Swapping side chains on a nanobody against an Xcc1710-like protein

The target was an Xcc1710-like domain-containing protein from Pseudomonadota, possibly a single domain of it. Its site comprised a helical stretch from A101 to E112, a strand from R15 to A18, and nearby residues including D8, L13 and E95. All structures and binding effects described here were computed, not measured.

Target sequence: MKFTLDADQGVNLIRSYARGEVRIGERVVQSNCIVSADAVITDWSPLRPADLEIEHLEPIFRLEPQVVLLGTGATQLFPARHVRAAFIERGIGLEAMDLGAACRTFNILVQEGRRVAAALFLE

The binder was a 116-residue nanobody, numbered sequentially along its chain. Each mutant was made from the running best, initially the starting design.

Starting binder: QVQLQESGGGLVQPGGSLRLSCAASGDTPSIVAVGWYRQSPGKQRELVATINSRGRTRHVYSVKGRFTISRENAKNAWYLQMNSLKPEDTGVYYCHAYSIRLRESWGQGTQVTVSS

Backbone model:
Amino acid sequence: MKFTLDADQGVNLIRSYARGEVRIGERVVQSNCIVSADAVITDWSPLRPADLEIEHLEPIFRLEPQVVLLGTGATQLFPARHVRAAFIERGIGLEAMDLGAACRTFNILVQEGRRVAAALFLE
Amino acid sequence: QVQLQESGGGLVQPGGSLRLSCAASGDTPSIVAVGWYRQSPGKQRELVATINSRGRTRHVYSVKGRFTISRENAKNAWYLQMNSLKPEDTGVYYCHAYSIRLRESWGQGTQVTVSS
Repeated sequence: MKFTLDADQGVNLIRSYARGEVRIGERVVQSNCIVSADAVITDWSPLRPADLEIEHLEPIFRLEPQVVLLGTGATQLFPARHVRAAFIERGIGLEAMDLGAACRTFNILVQEGRRVAAALFLE
Repeated sequence: QVQLQESGGGLVQPGGSLRLSCAASGDTPSIVAVGWYRQSPGKQRELVATINSRGRTRHVYSVKGRFTISRENAKNAWYLQMNSLKPEDTGVYYCHAYSIRLRESWGQGTQVTVSS
């Protein structure tokens, strides 16, 4: 039996994505979530991108990301100014995009060794 | 803008092999990573493998040891060597290019069918 299952050992990889579901490694997630190289947070309360408030960002900031990908569901939506300002204040890059783009971008950035977090709205 | 053209799909028996090719044209210097995705009927499109501009590869567990993504040296072509094919590998295989400034390009897909 192999000691590890993949050459990228212990690093999260978003294997597939669809409306209402993402697969991270072998884990199926059916709620809005935050994903990093080594964490998956499924207890994340905002229902839609427009519902984001400062208190929802704390789980993201605790991951200490260099860049955050905001996957806004079926289409790209831009977060409110106060949300964007919180990222600017902390020197954290923020990129909003649809869910699929966020998942694919996450996989690329993790492969490059970047400290990335994806905050995903599954819509 | 990057254009991608896949080729090499087909019908093959279980245990067989195929080699998929992806040729890029257009703004090819902007490409930072290429990947293969596949979609079976009734299923979500899923990652198969990626390779970055430095040659580092990642393969999903279900294909590790059977599939190998690679890049043709000094050319804008990428390959997916598929060995020990199984019926569950059946699907449309898409080449995906990721470029600077968060730009993506997709090919039209090539059908792979594994059946006895």

1. R58T changed a CDR2 arginine that lay against the target's D8, L13 and Q111. The mutant was predicted to be on par with the running best and was not kept. Threonine reached only Q111, while the binder's T50 gained contacts with the target's I108 and Q111, perhaps offsetting the loss.

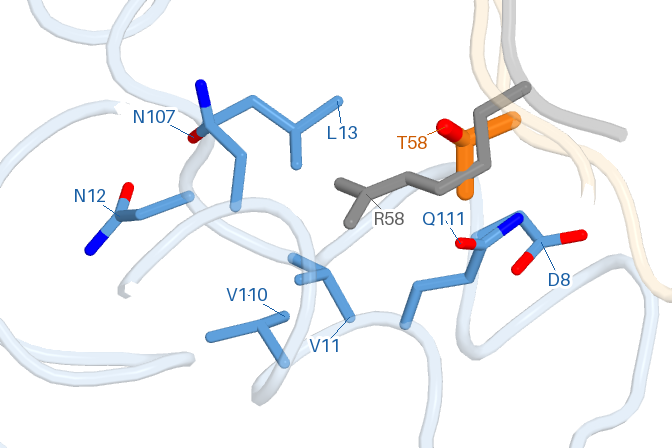
R58T near the target's D8, L13 and Q111, with the old side chain gray, the new one orange and target residues blue. Dashes in these pictures mark polar contacts in a single prediction; the discussion ignores those that don't recur across predictions.

2. I31L altered a CDR1 residue with no steady target contact. Predicted engagement faded sharply, and the swap was dropped. The model could not place the binder with confidence, a result the contacts did not explain.

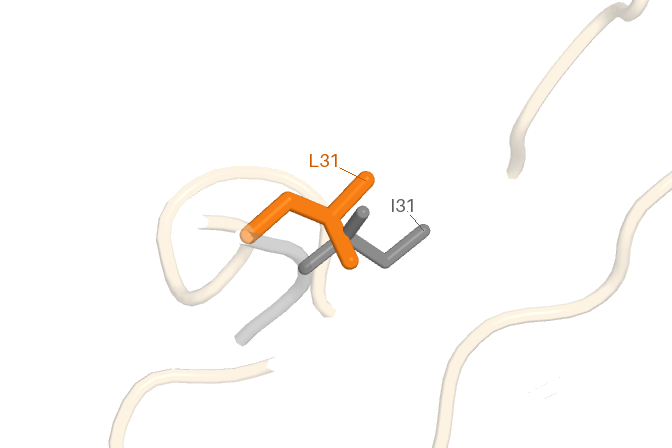
I31L, with no target residue close enough to draw.

3. I51R put a charge in CDR2, where isoleucine only grazed the target's Q111. The prediction showed essentially no change from the running best, which stayed. Arginine found no steady partner, suggesting that this position contributed little directly.

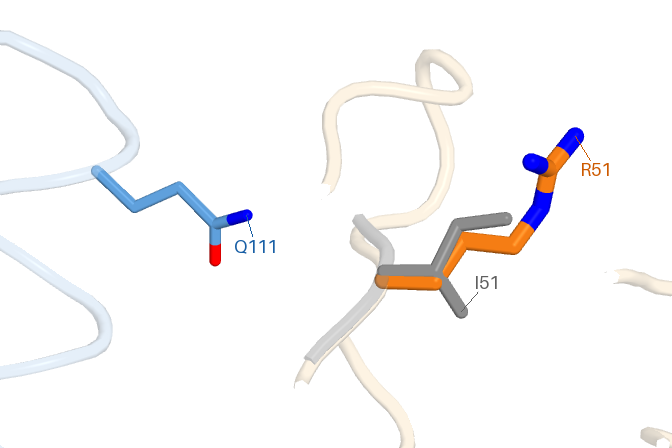
I51R beside the target's Q111.

4. H96L and Y98R changed CDR3, where H96 rested on the target's R104, and Y98 lay against T105 and I108 and hydrogen-bonded to T105. Per the model, the pair severely impaired recognition and was discarded. No reliable pose emerged. Arginine may have been unwelcome near the target's positive R104, though either swap could have been responsible.

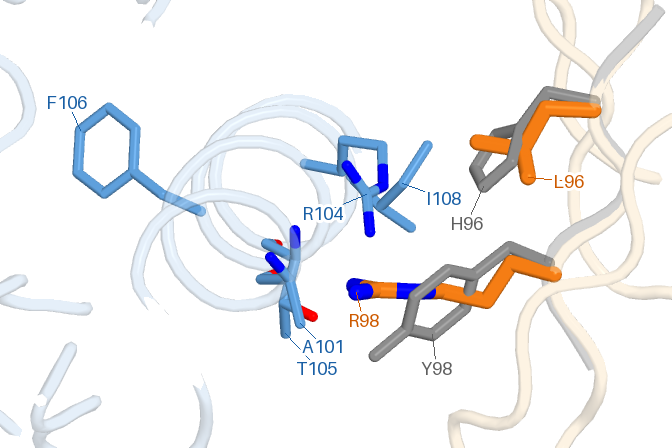
H96L and Y98R overlaid near the target's R104, T105 and I108.

5. N52G and Y98I replaced a CDR2 asparagine hydrogen-bonded to the target's E112 and the tyrosine on T105 and I108. The mutant was predicted to bind about as tightly as the running best and was not kept. Glycine made little contact, but isoleucine still covered T105 and I108, and the binder's Y37 gained a hydrogen bond to the target's N107. Nonpolar coverage may have mattered more at binder position 98 than the hydroxyl.

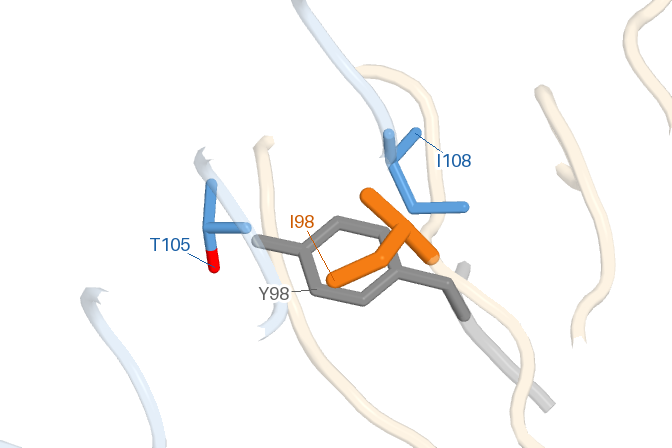
Y98I with the target's T105 and I108.

6. N52Y and R58W put aromatic rings in place of the asparagine bonded to the target's E112 and the arginine on D8, L13 and Q111. The binder was predicted to be looser, and both swaps were dropped. Tyrosine bonded to the target's Q111 and tryptophan lay on L13 and R15, but the binder's A33, L47 and T50 each lost a contact. The added bulk may have displaced these neighbors.

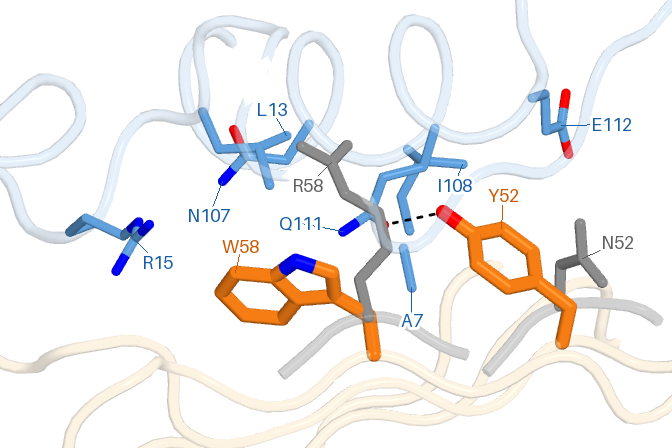
N52Y and R58W among the target's L13, R15, Q111 and E112.

7. V32L changed a CDR1 valine that brushed the target's E112, and T50I a CDR2 threonine hydrogen-bonded to Q111. Predicted engagement intensified, and this mutant became the running best. Leucine still only brushed E112, whereas isoleucine settled against N107, I108 and Q111. Broader packing on the helix plausibly outweighed lost hydrogen bonds, including that from the binder's Y98, although the swaps were not separated.

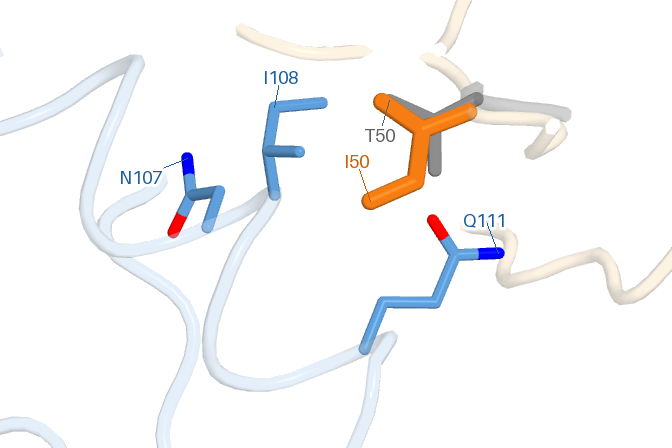
T50I against the target's N107, I108 and Q111.

8. I51L and R56S replaced the isoleucine grazing the target's Q111 and a CDR2 arginine hydrogen-bonded to that same glutamine. The computed result was level with the running best, so neither was kept. Leucine made no steady contact, while serine retained a hydrogen bond to Q111. A small polar residue apparently sufficed at binder position 56.

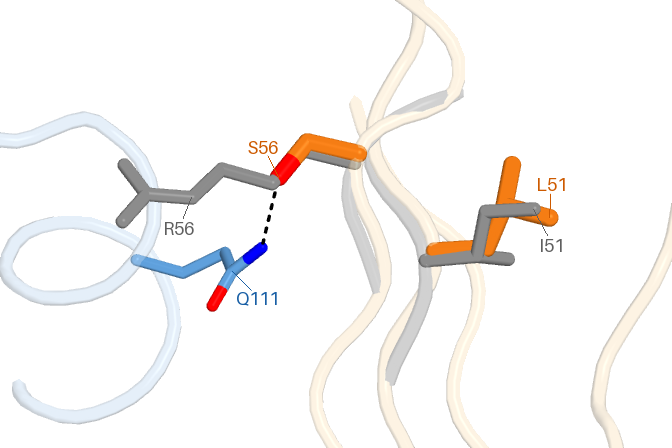
I51L and R56S near the target's Q111.

9. Y98D put an acid in place of the ring covering the target's T105 and I108. Per the model, it badly impaired recognition, and tyrosine stayed. No dependable pose was found. This lone swap suggested that a short, charged side chain, which is costly to strip of water, could not substitute for packing on that patch.

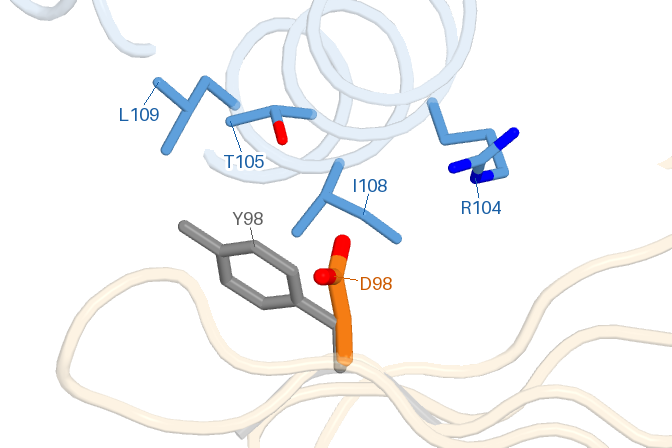
Y98D overlaid near the target's R104, T105 and I108.

10. N52G removed a side chain that by now only skimmed the target's Q111 and E112. The mutant was predicted to bind more tightly and became the running best. Glycine itself made little contact, but the binder's S53 gained hydrogen bonds to the target's E112, and its Y37 gained one to N107, although its R58 lost a salt bridge to D8. Extra room or backbone freedom probably let CDR2 settle against the helix.

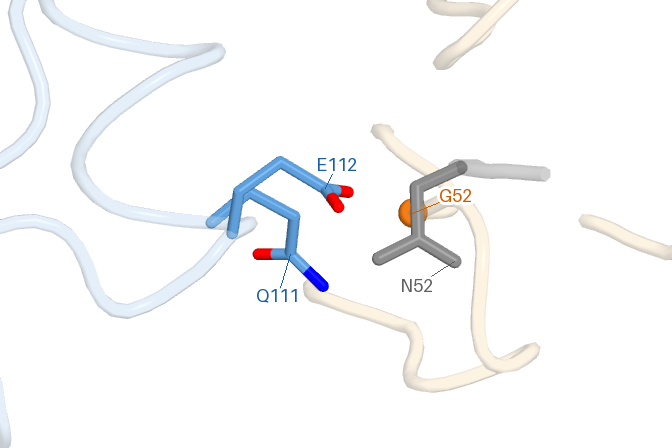
N52G beside the target's Q111 and E112.

11. G52L and Y98P replaced the glycine near the target's Q111 and E112 and the tyrosine on T105 and I108. The binder was predicted to be far looser, and the pair was discarded. Its placement was uncertain. Leucine may have crowded CDR2, while proline removed the ring and could have distorted the strand leading into CDR3.

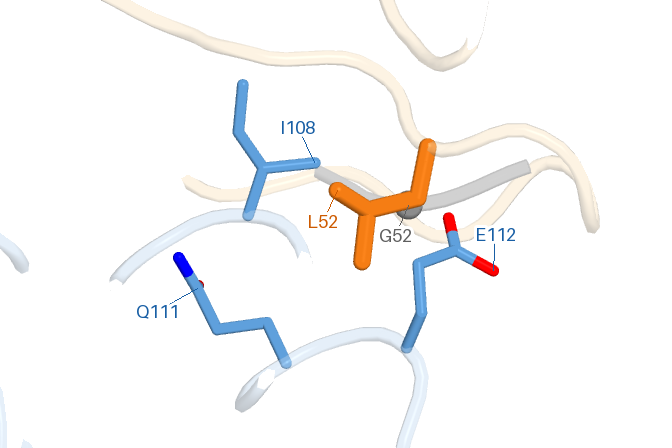
G52L near the target's I108, Q111 and E112.

12. A33I enlarged a CDR1 alanine resting on the target's I108, and I51Y replaced the isoleucine grazing Q111. Predicted engagement fell steeply, and neither swap was kept. The new isoleucine touched I108 and E112, tyrosine found no steady partner, and the binder's Y37 lost its bond to the target's N107. Since binder position 51 had tolerated arginine and leucine, crowding at 33 was the likelier, though unproven, cause.

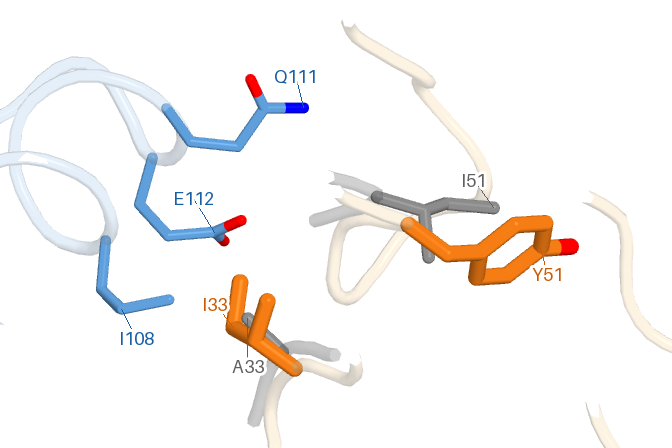
A33I and I51Y near the target's I108, Q111 and E112.

13. R58Q changed the arginine now spanning the target's V11, L13 and Q111, and H96Y the histidine on R104. The prediction amounted to no change, and the running best stood. Glutamine touched only Q111, tyrosine reached both R104 and I108, and the binder's Q44 lost hydrogen bonds to the target's S16 and E21. Gains and losses may have cancelled.

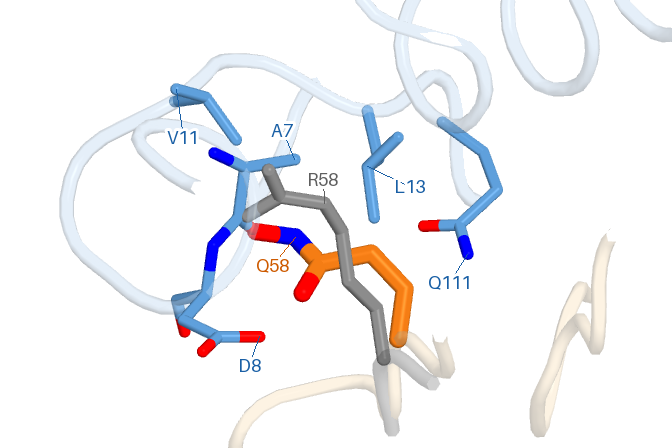
R58Q near the target's V11, L13 and Q111.

14. G52R and Y98Q replaced the glycine skimming the target's Q111 and E112 and the ring on T105 and I108. Per the model, recognition suffered greatly, and both were dropped. Arginine formed a salt bridge with E112, and glutamine bonded to T105 and touched I108. However, the binder's I50, S53 and E46 lost contacts with the target's Q111, E112 and R15, respectively. The new polar pairs seemingly could not repay a disturbed fit.

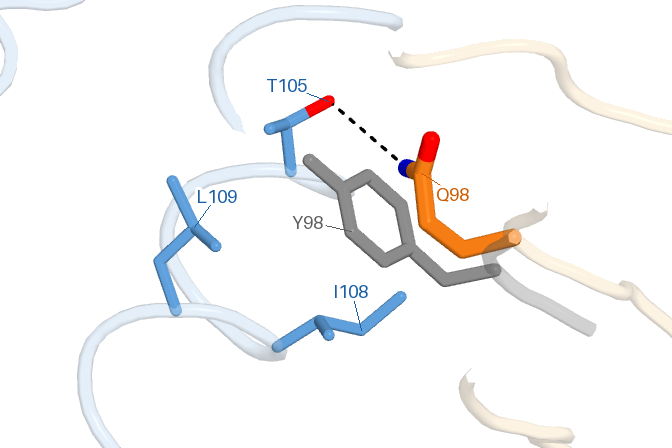
Y98Q with the target's T105 and I108.

15. I50H and G52N changed the isoleucine on the target's N107, I108 and Q111, and the glycine near E112. The mutant was predicted to bind much more loosely and was set aside. Histidine bonded to Q111 but left I108, while asparagine bonded to E112 as the binder's S53 and Y37 lost their hydrogen bonds. Both lost packing and the restored side chain at 52 may have contributed.

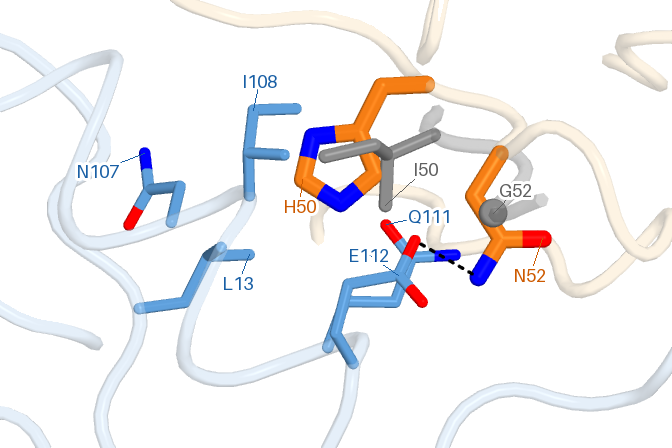
I50H and G52N among the target's N107, I108, Q111 and E112.

16. L32M and G52Y replaced two residues that lightly touched the target's E112, the glycine also skimming Q111. The binder was predicted to be far looser, and neither swap was kept. No trustworthy pose was obtained. Crowding by tyrosine would fit the other large residues tried at binder position 52, but methionine could not be ruled out.

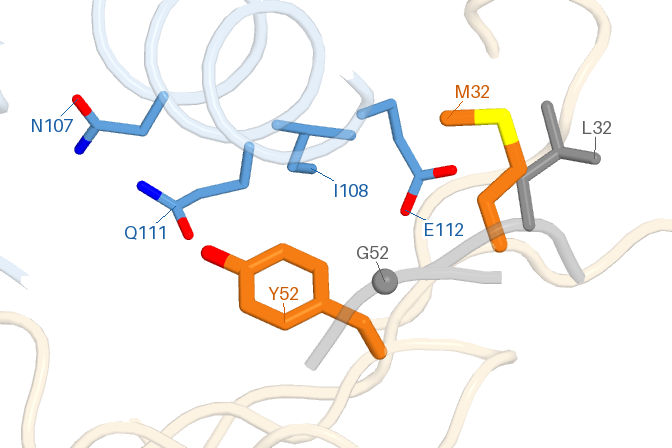
L32M and G52Y near the target's I108, Q111 and E112.

17. I31L changed the CDR1 residue without a steady contact, and L102I a CDR3 leucine that lay against the target's E95. Predicted engagement strengthened, making this the running best. Neither new residue held a steady contact, but the binder's L32 now pressed on the target's I108 and E112, and its A33 on Q111. The benefit was probably indirect, through loop positioning. I31L alone had fared very poorly in the starting design, so its effect may have depended on the surrounding sequence.

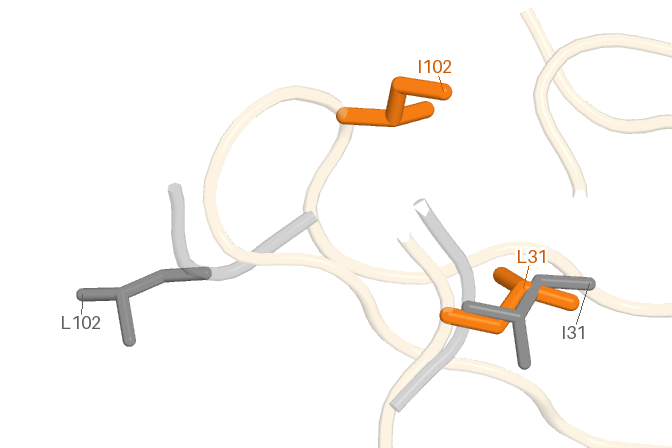
I31L and L102I in an overlay, with no target residue close enough to draw.

18. I50T changed the isoleucine on the target's N107, I108 and Q111, while Y98F removed the hydroxyl from the ring on T105 and I108. The prediction was a regression from the running best, which was retained. Phenylalanine preserved the ring's contacts, but threonine engaged only Q111, and the binder's L32 left the target's I108. This pointed toward lost packing at binder position 50, without isolating it.

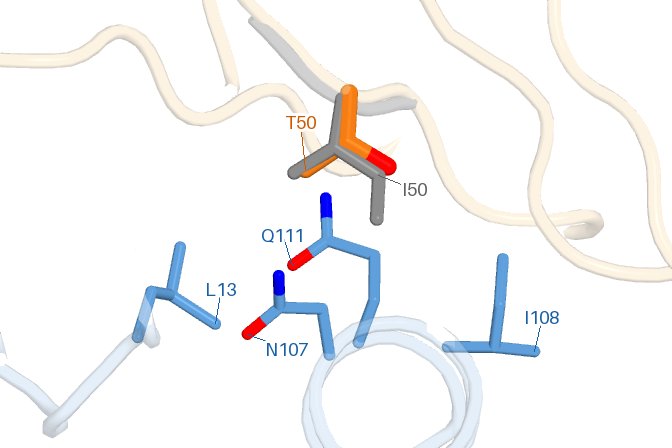
I50T near the target's N107, I108 and Q111.

19. G52N changed the glycine skimming the target's Q111 and E112, and R103P a CDR3 arginine salt-bridged to E95. Per the model, the pair greatly weakened recognition and was dropped. Asparagine bonded to the backbone of Q111, but proline made no steady contact, and the binder's A33 lost its hold on Q111 and E112. The missing salt bridge and a shifted CDR2 were both plausible causes.

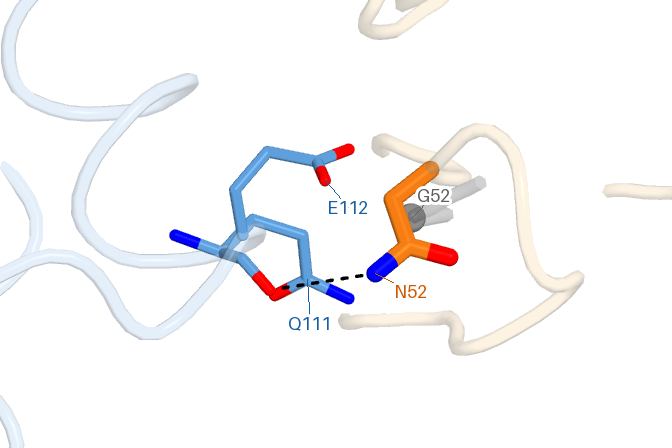
G52N beside the target's Q111 and E112.

The overall best was mutant 17, carrying I31L, V32L, T50I, N52G and L102I. It was predicted to bind far better than the starting design, with a confidently modelled interface.

Final binder: QVQLQESGGGLVQPGGSLRLSCAASGDTPSLLAVGWYRQSPGKQRELVAIIGSRGRTRHVYSVKGRFTISRENAKNAWYLQMNSLKPEDTGVYYCHAYSIRIRESWGQGTQVTVSS

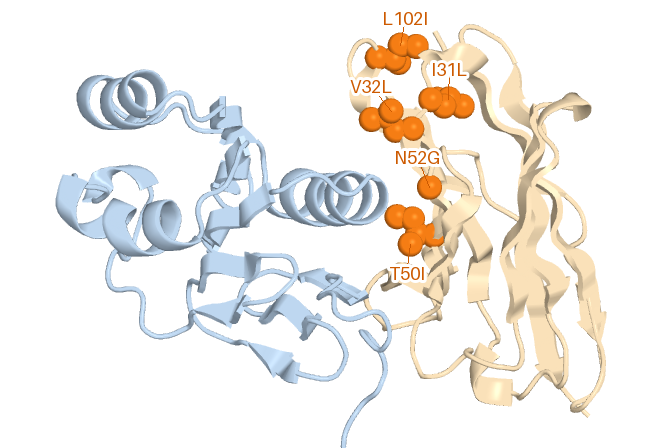
The final complex, with the target pale blue, the binder pale orange and side chains that differ from the start as orange spheres.

The predictions favored nonpolar coverage of the target's helix around I108, supplied by the binder's L32, A33, I50 and Y98. Position 50 did best with isoleucine, 98 with a sizeable hydrophobic residue, and 33 with its small alanine. Glycine was favored at 52, apparently letting the binder's S53 bond to the target's E112. Binder positions 56 and 58 accepted smaller polar residues.

Around this core, the binder's Y37, H96 and W106 rested on the target's R104, and its L47 made a backbone hydrogen bond with R15. Salt bridges joined the binder's E46, K64, R103 and E104 to the target's R15, D8, E95 and R104, respectively, though none was tested alone. The predictions argued against charge at binder position 98 and, less directly, against bulk at 33 or 52 and trading helix packing for new polar contacts.